The target is acyl carrier protein from Enterobacterales.

Target sequence: MDKLKELLTEVFGVPENNIQDNKSLELIGLDSISIVEFQIEIERAFKIDEGKLALVNQDTLNTIKERVKVLQNV

Starting antibody Fv (its residues are marked HC or LC for heavy or light chain, each numbered sequentially): VH: EVQLVQSGAEVKKPGSSVKVSCKASGGTSIYYLISWVRQAPGQGLEWMGAILPPDGKTNYAQKFQGRVTITADESTSTAYMELSSLRSEDTAVYYCARTDIGRKAFDYWGQGTLVTVSS VL: NFMLTQPHSVSESPGKTVTISCTRSSGSIRYLPIQWYQQRPGSAPTTVIYEGDKRASGVPDRFSGSIDSSSNSASLTISGLKTEDEADYYCQSSDFRTNTVIFGGGTKLTVL

The two are predicted to dock like this:
Amino acid sequence: MDKLKELLTEVFGVPENNIQDNKSLELIGLDSISIVEFQIEIERAFKIDEGKLALVNQDTLNTIKERVKVLQNV
Amino acid sequence: EVQLVQSGAEVKKPGSSVKVSCKASGGTSIYYLISWVRQAPGQGLEWMGAILPPDGKTNYAQKFQGRVTITADESTSTAYMELSSLRSEDTAVYYCARTDIGRKAFDYWGQGTLVTVSS
Amino acid sequence: NFMLTQPHSVSESPGKTVTISCTRSSGSIRYLPIQWYQQRPGSAPTTVIYEGDKRASGVPDRFSGSIDSSSNSASLTISGLKTEDEADYYCQSSDFRTNTVIFGGGTKLTVL
Repeated sequence: MDKLKELLTEVFGVPENNIQDNKSLELIGLDSISIVEFQIEIERAFKIDEGKLALVNQDTLNTIKERVKVLQNV
Repeated sequence: EVQLVQSGAEVKKPGSSVKVSCKASGGTSIYYLISWVRQAPGQGLEWMGAILPPDGKTNYAQKFQGRVTITADESTSTAYMELSSLRSEDTAVYYCARTDIGRKAFDYWGQGTLVTVSS
Repeated sequence: NFMLTQPHSVSESPGKTVTISCTRSSGSIRYLPIQWYQQRPGSAPTTVIYEGDKRASGVPDRFSGSIDSSSNSASLTISGLKTEDEADYYCQSSDFRTNTVIFGGGTKLTVL
């Protein structure tokens, strides 16, 4: 899942050392506006219908990766 | 079909505050920002800040941090921008604008509110 | 923060093609694309191009946008130039690290 870390660093400016796969989006440093924007970028990158990813501040890169896999197999 | 209607022109003295309103009517979307953008005479566009009305989260341009307060009243579909400690260089047209978050563009603009700061 | 750099002015004759550039100083334009606005005197700005190359509703197809990732720049191209295209043009992008918005300094287009 290099793409999720790429988005966090390139789009959201999150330092690489603050990114861990089991760390919540809130602890990574995303606020409510940034979480909505991150969701939209992921949906575009993985060709998921807008709104389906349904991110919340407690999500982690691990939970997001699993949800992306499920949504892509539909 | 979204319309943004702003309050009327204001004349203010240096050191005072101004509060401009922006009332939305027409269609809706789930996530949008209301931004405030100003333009001094003969100058370019300058973003001041924005609000996410459902939860009230705001972001301000560094230049205005500490002087600008943006609020929203969901029940009246109205956003407000208050700028304090006014100076003559704050004379400008103040626009509200709406962004659907996913599109990144200001899709709808208010008509502008002229604020003149003079003694 | 980043900067958006535009030429101060451009001019061209009716019927010709003009290109207005906008260069983003940091952060990839591929991920943080440019929007373009037209502002006629005395009026609020209106969206022309969003997300780099998408035309806003009601904008003539002679307006187009493009992105060049290698130079980290965007271009607004207006073909078949008309006198009503005479206006100020602003590019805009976002800094999602701080959730802030930056405008370019604006380009005055003169149609001679």

Every structure and effect described here comes from a computational prediction, not a measurement.

## Design 1: LC Y31I

As long as LC Y31I is included, the binder is predicted to underperform the starting design, which remains the current lead. LC Tyr31, in CDR-L1, hydrogen-bonds to target Glu6 and rests against Glu6, Glu10 and Val11. Isoleucine lacks the ring and hydroxyl, which may be why the variant cannot be placed reliably on the target.

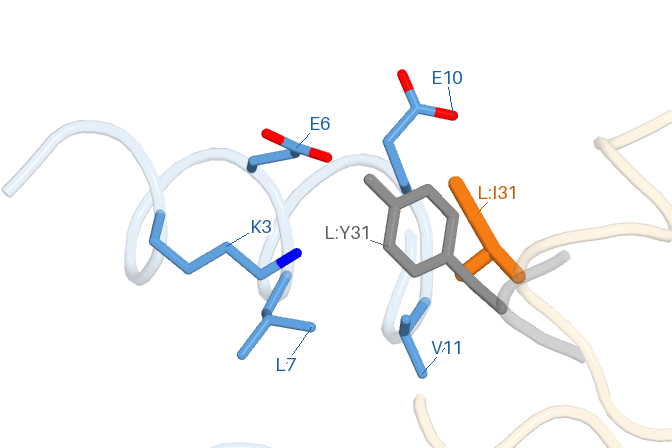
LC Y31I overlaid on the earlier pose, with the old side chain gray, the new one orange, and target residues including Glu6, Glu10 and Val11 blue. The close-ups each come from a single predicted structure, whose polar contacts are dashed; only those that persist from model to model count as bonds in the text.

## Design 2: HC I101L + LC L32Y + LC N99S

Versus the current lead, this variant is predicted to bind about equally well, and it is not kept. HC Leu101 covers target Val36 and Glu37 as isoleucine does, and LC Tyr32, like leucine, only grazes Val11. LC Ser99 retains the hydrogen bond to Ser34 but trades the one to Asp31 for contact with Ile33.

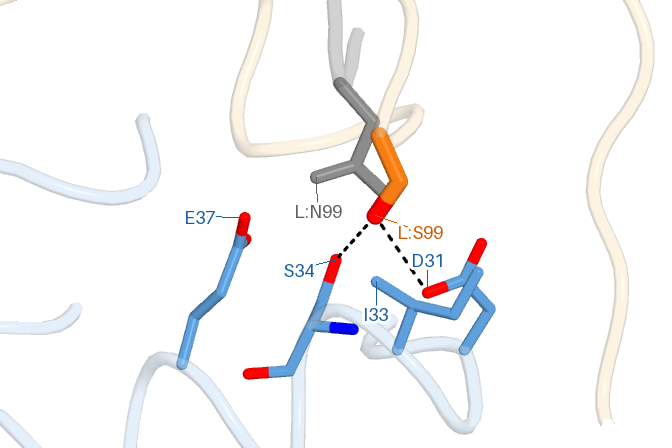
LC N99S beside target Asp31, Ile33 and Ser34.

## Design 3: HC D55M + LC L32Y + LC R97F

This variant is one to drop, with weaker predicted binding. In the current lead, HC Asp55 hydrogen-bonds to target Ser32, LC Leu32 brushes Val11 and LC Arg97 lies against Gly13. The variant has no trustworthy bound structure, so its contacts cannot identify a culprit.

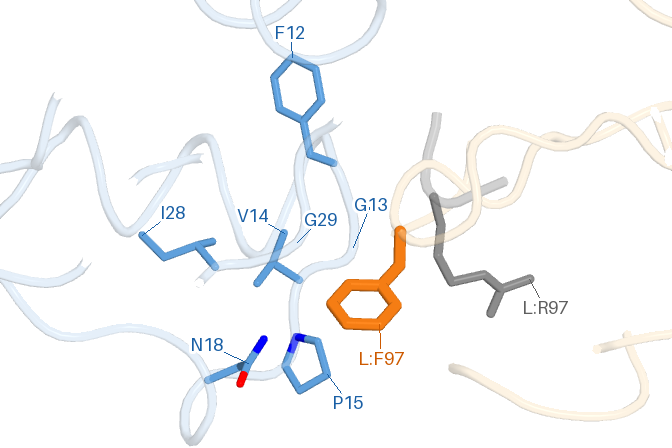
LC R97F with target Phe12, Gly13 and Val14.

## Design 4: HC G102Y + LC L32F

Applied to the current lead, these edits strongly favor predicted binding, and both carry forward. HC Gly102, in CDR-H3, offers only a backbone hydrogen bond to target Arg44. Tyrosine keeps it, lies against Ile40, Glu43 and Glu50, and hydrogen-bonds to Gln39, Glu43 and the Gly51 backbone. LC Phe32 firms up the contact with Val11. Both rings seem to fill unused space, though their contributions are not separated.

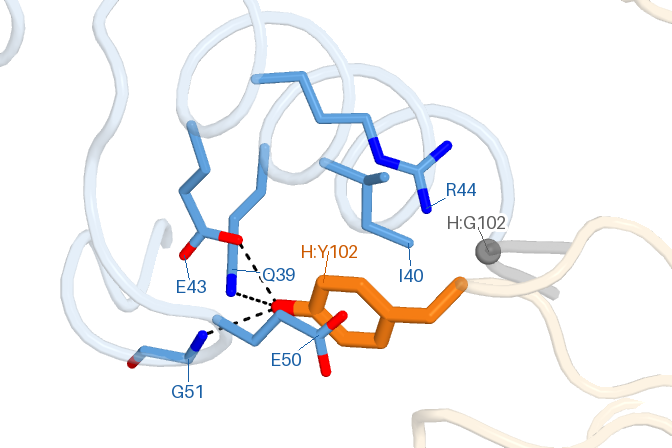
HC G102Y among target Gln39, Ile40, Glu43, Arg44 and Glu50.

## Design 5: HC Y102G + HC F106L + LC N99Q

With these edits included, the binder is expected to fall far behind the current lead. HC Gly102 retains only the backbone bond to target Arg44, and HC 106 makes no lasting target contact either way. LC Gln99 gains hydrogen bonds to Asp31 and Ser34, so the missing tyrosine is the likeliest cause, though it is not isolated.

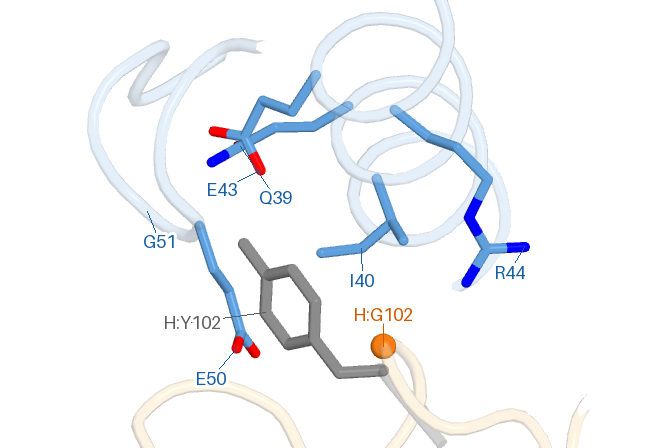
HC Y102G facing target Ile40, Glu43, Arg44 and Glu50.

## Design 6: LC F96R

Versus the current lead, LC F96R is predicted to be the stronger binder, and it carries forward. LC Phe96, in CDR-L3, touches target Val11, Phe12 and Glu37. Arginine gives up Val11, keeps the others and forms a salt bridge with Glu37. A long aliphatic stem with a positive tip plausibly suits this boundary between hydrophobic and acidic surface.

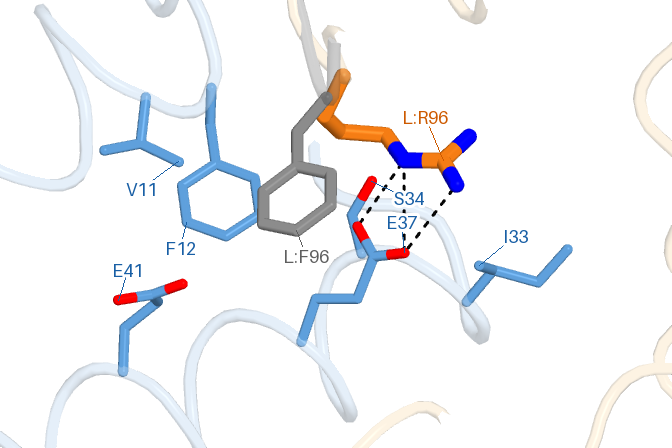
LC F96R near target Val11, Phe12 and Glu37.

## Design 7: LC Y31V

The LC Y31V variant is a drop, as it is modelled to bind worse. Valine still touches target Val11 but loses tyrosine's hydrogen bond to Glu6 and its packing against Glu6 and Glu10. As with isoleucine, a branched aliphatic side chain appears too short to span this patch.

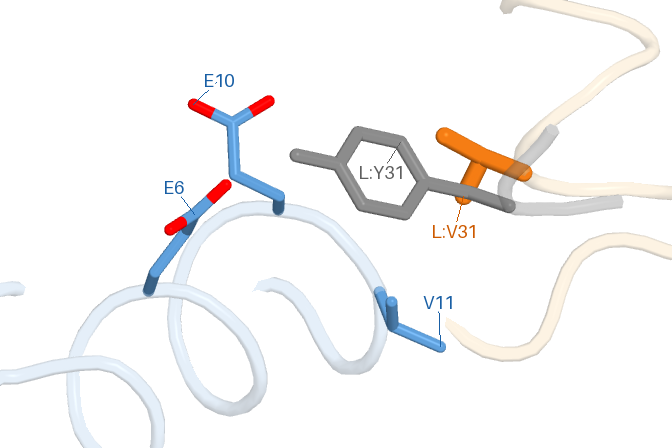
LC Y31V opposite target Glu6, Glu10 and Val11.

## Design 8: HC R103Y + LC E51Y

Applied to the current lead, this pair is roughly binding-neutral in the prediction and is not kept. HC 103 only skims target Arg44 with either residue. LC Tyr51, in CDR-L2, replaces glutamate's salt bridge to Arg44 with a hydrogen bond and packing, apparently an even trade.

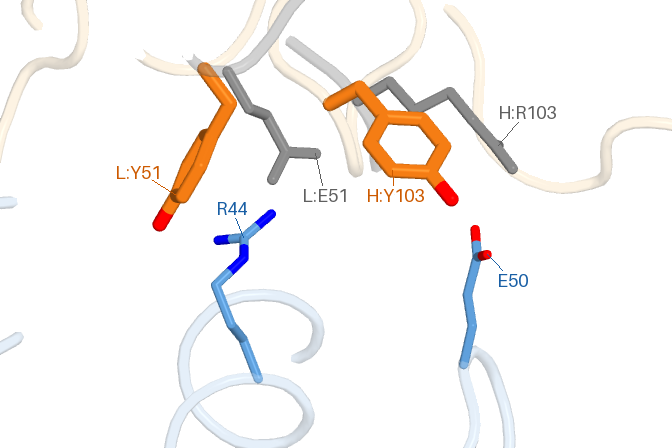
LC E51Y and HC R103Y with target Arg44 and Glu50.

## Design 9: LC R97Y

As long as it carries LC R97Y, the binder is predicted to trail the current lead badly. LC Arg97, in CDR-L3, lies along target Phe12 and Gly13, where a helix gives way to a loop. Tyrosine keeps only Gly13, a small change in contacts that does not fully explain so large a loss.

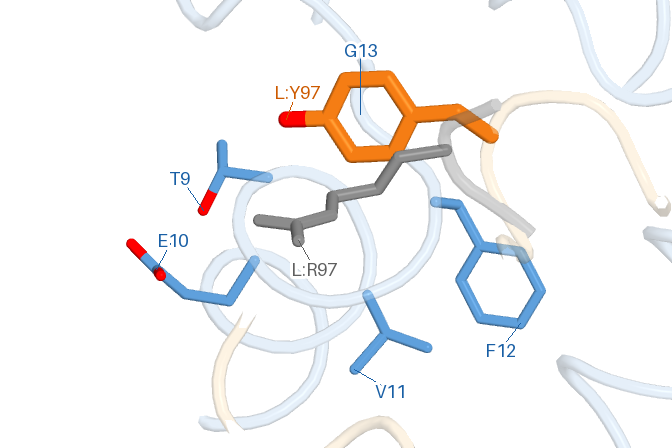
LC R97Y beside target Phe12 and Gly13.

## Design 10: HC L33K + HC D55T + LC Y31W

Versus the current lead, this variant is computed to be a much weaker binder. The antibody shifts on the target. HC Lys33 keeps contact with target Ile33 and adds a salt bridge to Glu37, but HC Thr55 loses the Ser32 hydrogen bond, and LC Trp31 holds Glu10 while losing Glu6 and Val11. Any of the edits could contribute.

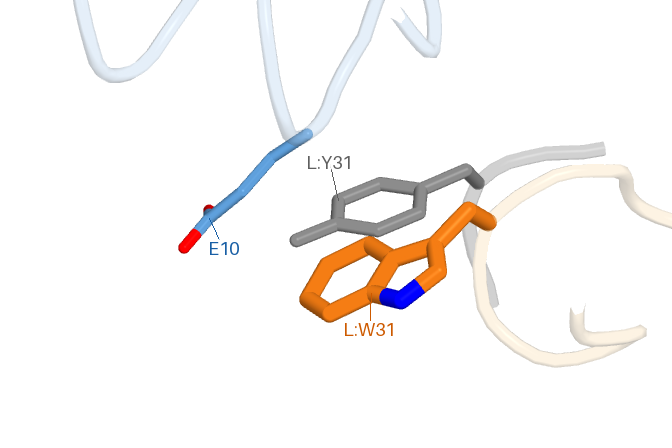
LC Y31W near target Glu10, with the old binder overlaid on the new pose.

## Design 11: LC R97F

The LC R97F variant is out, with far worse predicted binding. Phenylalanine touches target Phe12 and Gly13 just as arginine does, so the contacts do not explain it. Since tyrosine also fares badly, arginine's flexibility, or its charge near an acidic target, may be what matters.

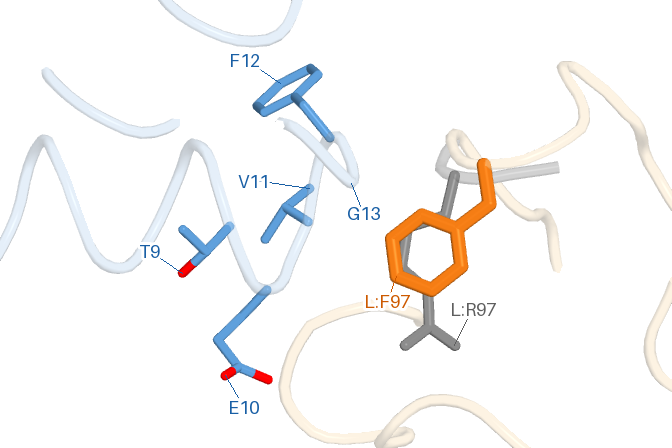
LC R97F against target Phe12 and Gly13.

## Design 12: HC Y102R + LC R96F

Applied to the current lead, these edits disfavor predicted binding. HC Arg102 keeps contact with target Ile40 and Glu50 and gains salt bridges to Glu43 and Glu50, while LC Phe96 forfeits the bridge to Glu37. Undoing the favorable LC 96 edit could account for the loss, leaving HC Arg102's own effect unclear.

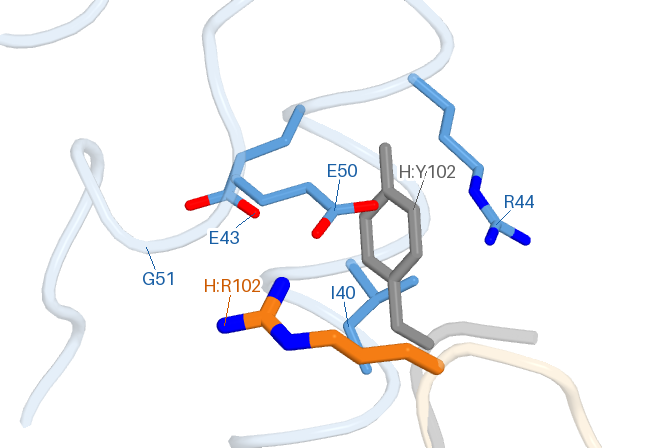
HC Y102R among target Ile40, Glu43 and Glu50.

## Design 13: HC K104H

With HC K104H included, the binder is expected to underperform the current lead. HC Lys104, in CDR-H3, forms a salt bridge with target Glu41 despite sitting near the positive Arg44. Histidine, mostly neutral, hydrogen-bonds to Glu37 instead. LC Arg96 picks up a bridge to Glu41, but that apparently does not compensate.

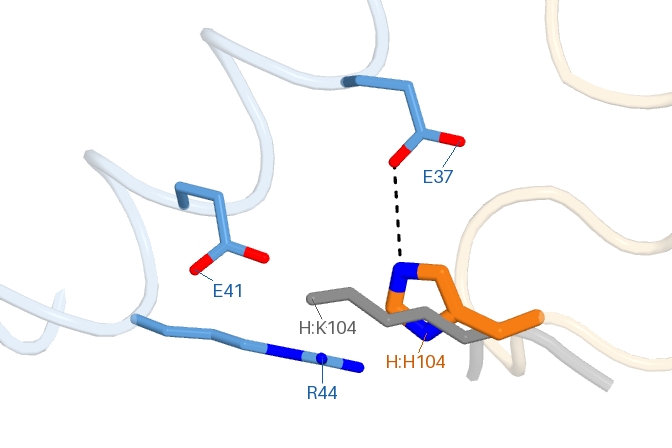
HC K104H with target Glu37, Glu41 and Arg44.

## Design 14: HC I101M

Versus the current lead, HC I101M is modelled as the stronger binder, and it carries forward. This CDR-H3 residue stays on target Val36 and Glu37 but loses Ile40. Meanwhile HC Tyr102 gains a hydrogen bond to Glu43, and LC Arg96 reaches Ser34. Unbranched, flexible methionine may let the surrounding residues settle better.

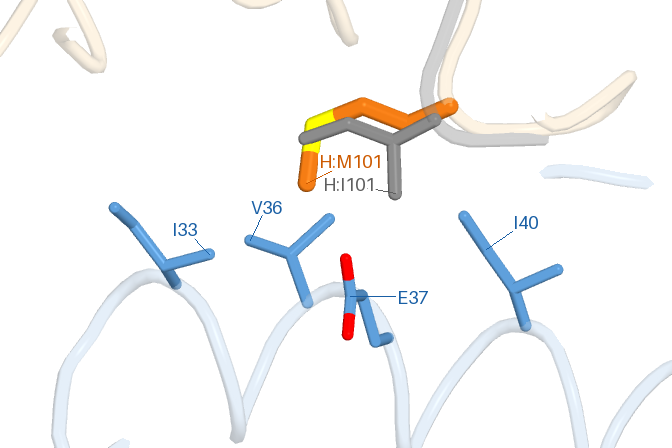
HC I101M over target Val36, Glu37 and Ile40.

## Design 15: HC L33K + HC M101V + LC F32Y

This variant is a clear drop, predicted to bind far worse. The edits alter hydrophobic residues resting on target Ile33, Val36 and Val11, respectively, and no dependable bound arrangement emerges. HC L33K also appears in Design 10, making a charge beside target Ile33 suspect but unproven.

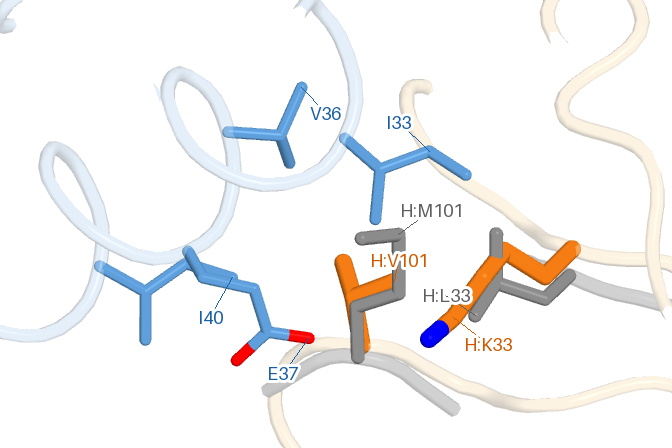
HC M101V and HC L33K near target Ile33, Val36 and Glu37.

## Design 16: HC K57G + HC T99F + LC N99K

Applied to the current lead, these edits favor predicted binding and are kept. HC Gly57, in CDR-H2, gives up lysine's packing and its salt bridge to target Asp31. LC Lys99 now supplies that bridge from a previously idle position, and HC Asn59 gains a hydrogen bond to Asp31. HC Phe99 only brushes Glu37, while LC Arg97 adds a backbone-to-backbone hydrogen bond with Val11. Asp31 may be better served this way, but no single edit can be credited.

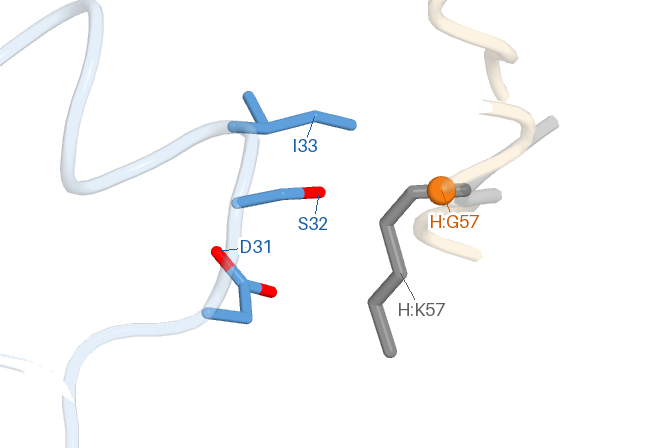
HC K57G beside target Asp31, Ser32 and Ile33.

## What the predictions favor

Design 16 is the best overall, with a confidently modelled interface and far better predicted binding than the start. It carries HC K57G + T99F + I101M + G102Y and LC L32F + F96R + N99K.

Final sequence: VH: EVQLVQSGAEVKKPGSSVKVSCKASGGTSIYYLISWVRQAPGQGLEWMGAILPPDGGTNYAQKFQGRVTITADESTSTAYMELSSLRSEDTAVYYCARFDMYRKAFDYWGQGTLVTVSS VL: NFMLTQPHSVSESPGKTVTISCTRSSGSIRYFPIQWYQQRPGSAPTTVIYEGDKRASGVPDRFSGSIDSSSNSASLTISGLKTEDEADYYCQSSDRRTKTVIFGGGTKLTVL

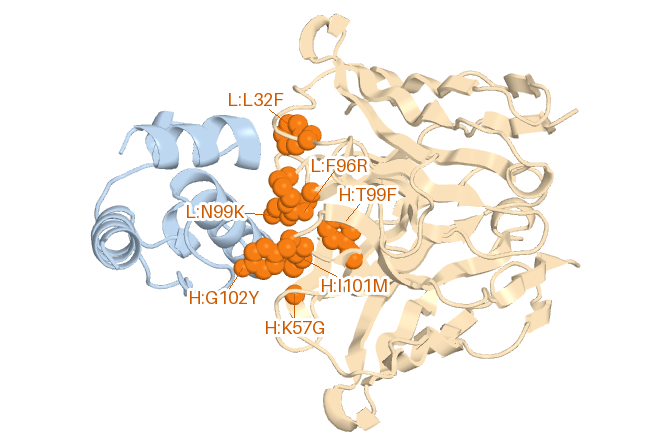
The final complex, with the target pale blue, the binder pale orange and the changed side chains as orange spheres.

The predictions favor covering the target's exposed hydrophobic residues while pairing with the acids around them. Along the helix from target Ser32 to Arg44, that means methionine at HC 101 over Val36, and tyrosine at HC 102, which combines packing on Ile40 with hydrogen bonding. Leucines at HC 33 and HC 52 cover target Ile33, while HC Asp55 bonds to Ser32. Around target Val11, the favored arrangement is LC Tyr31, reaching Glu6, alongside LC Phe32.

Positive side chains are favored at LC 96 for target Glu37 and at HC 104 for Glu41, with less direct support for lysine at LC 99 opposite Asp31. LC 97 strongly prefers arginine to the aromatics tried, even without a salt bridge.

The predictions argue against branched aliphatics at LC 31, phenylalanine or tyrosine at LC 97, histidine at HC 104 and, tentatively, lysine at HC 33. A new salt bridge does not guarantee a predicted gain when established contacts are lost alongside it.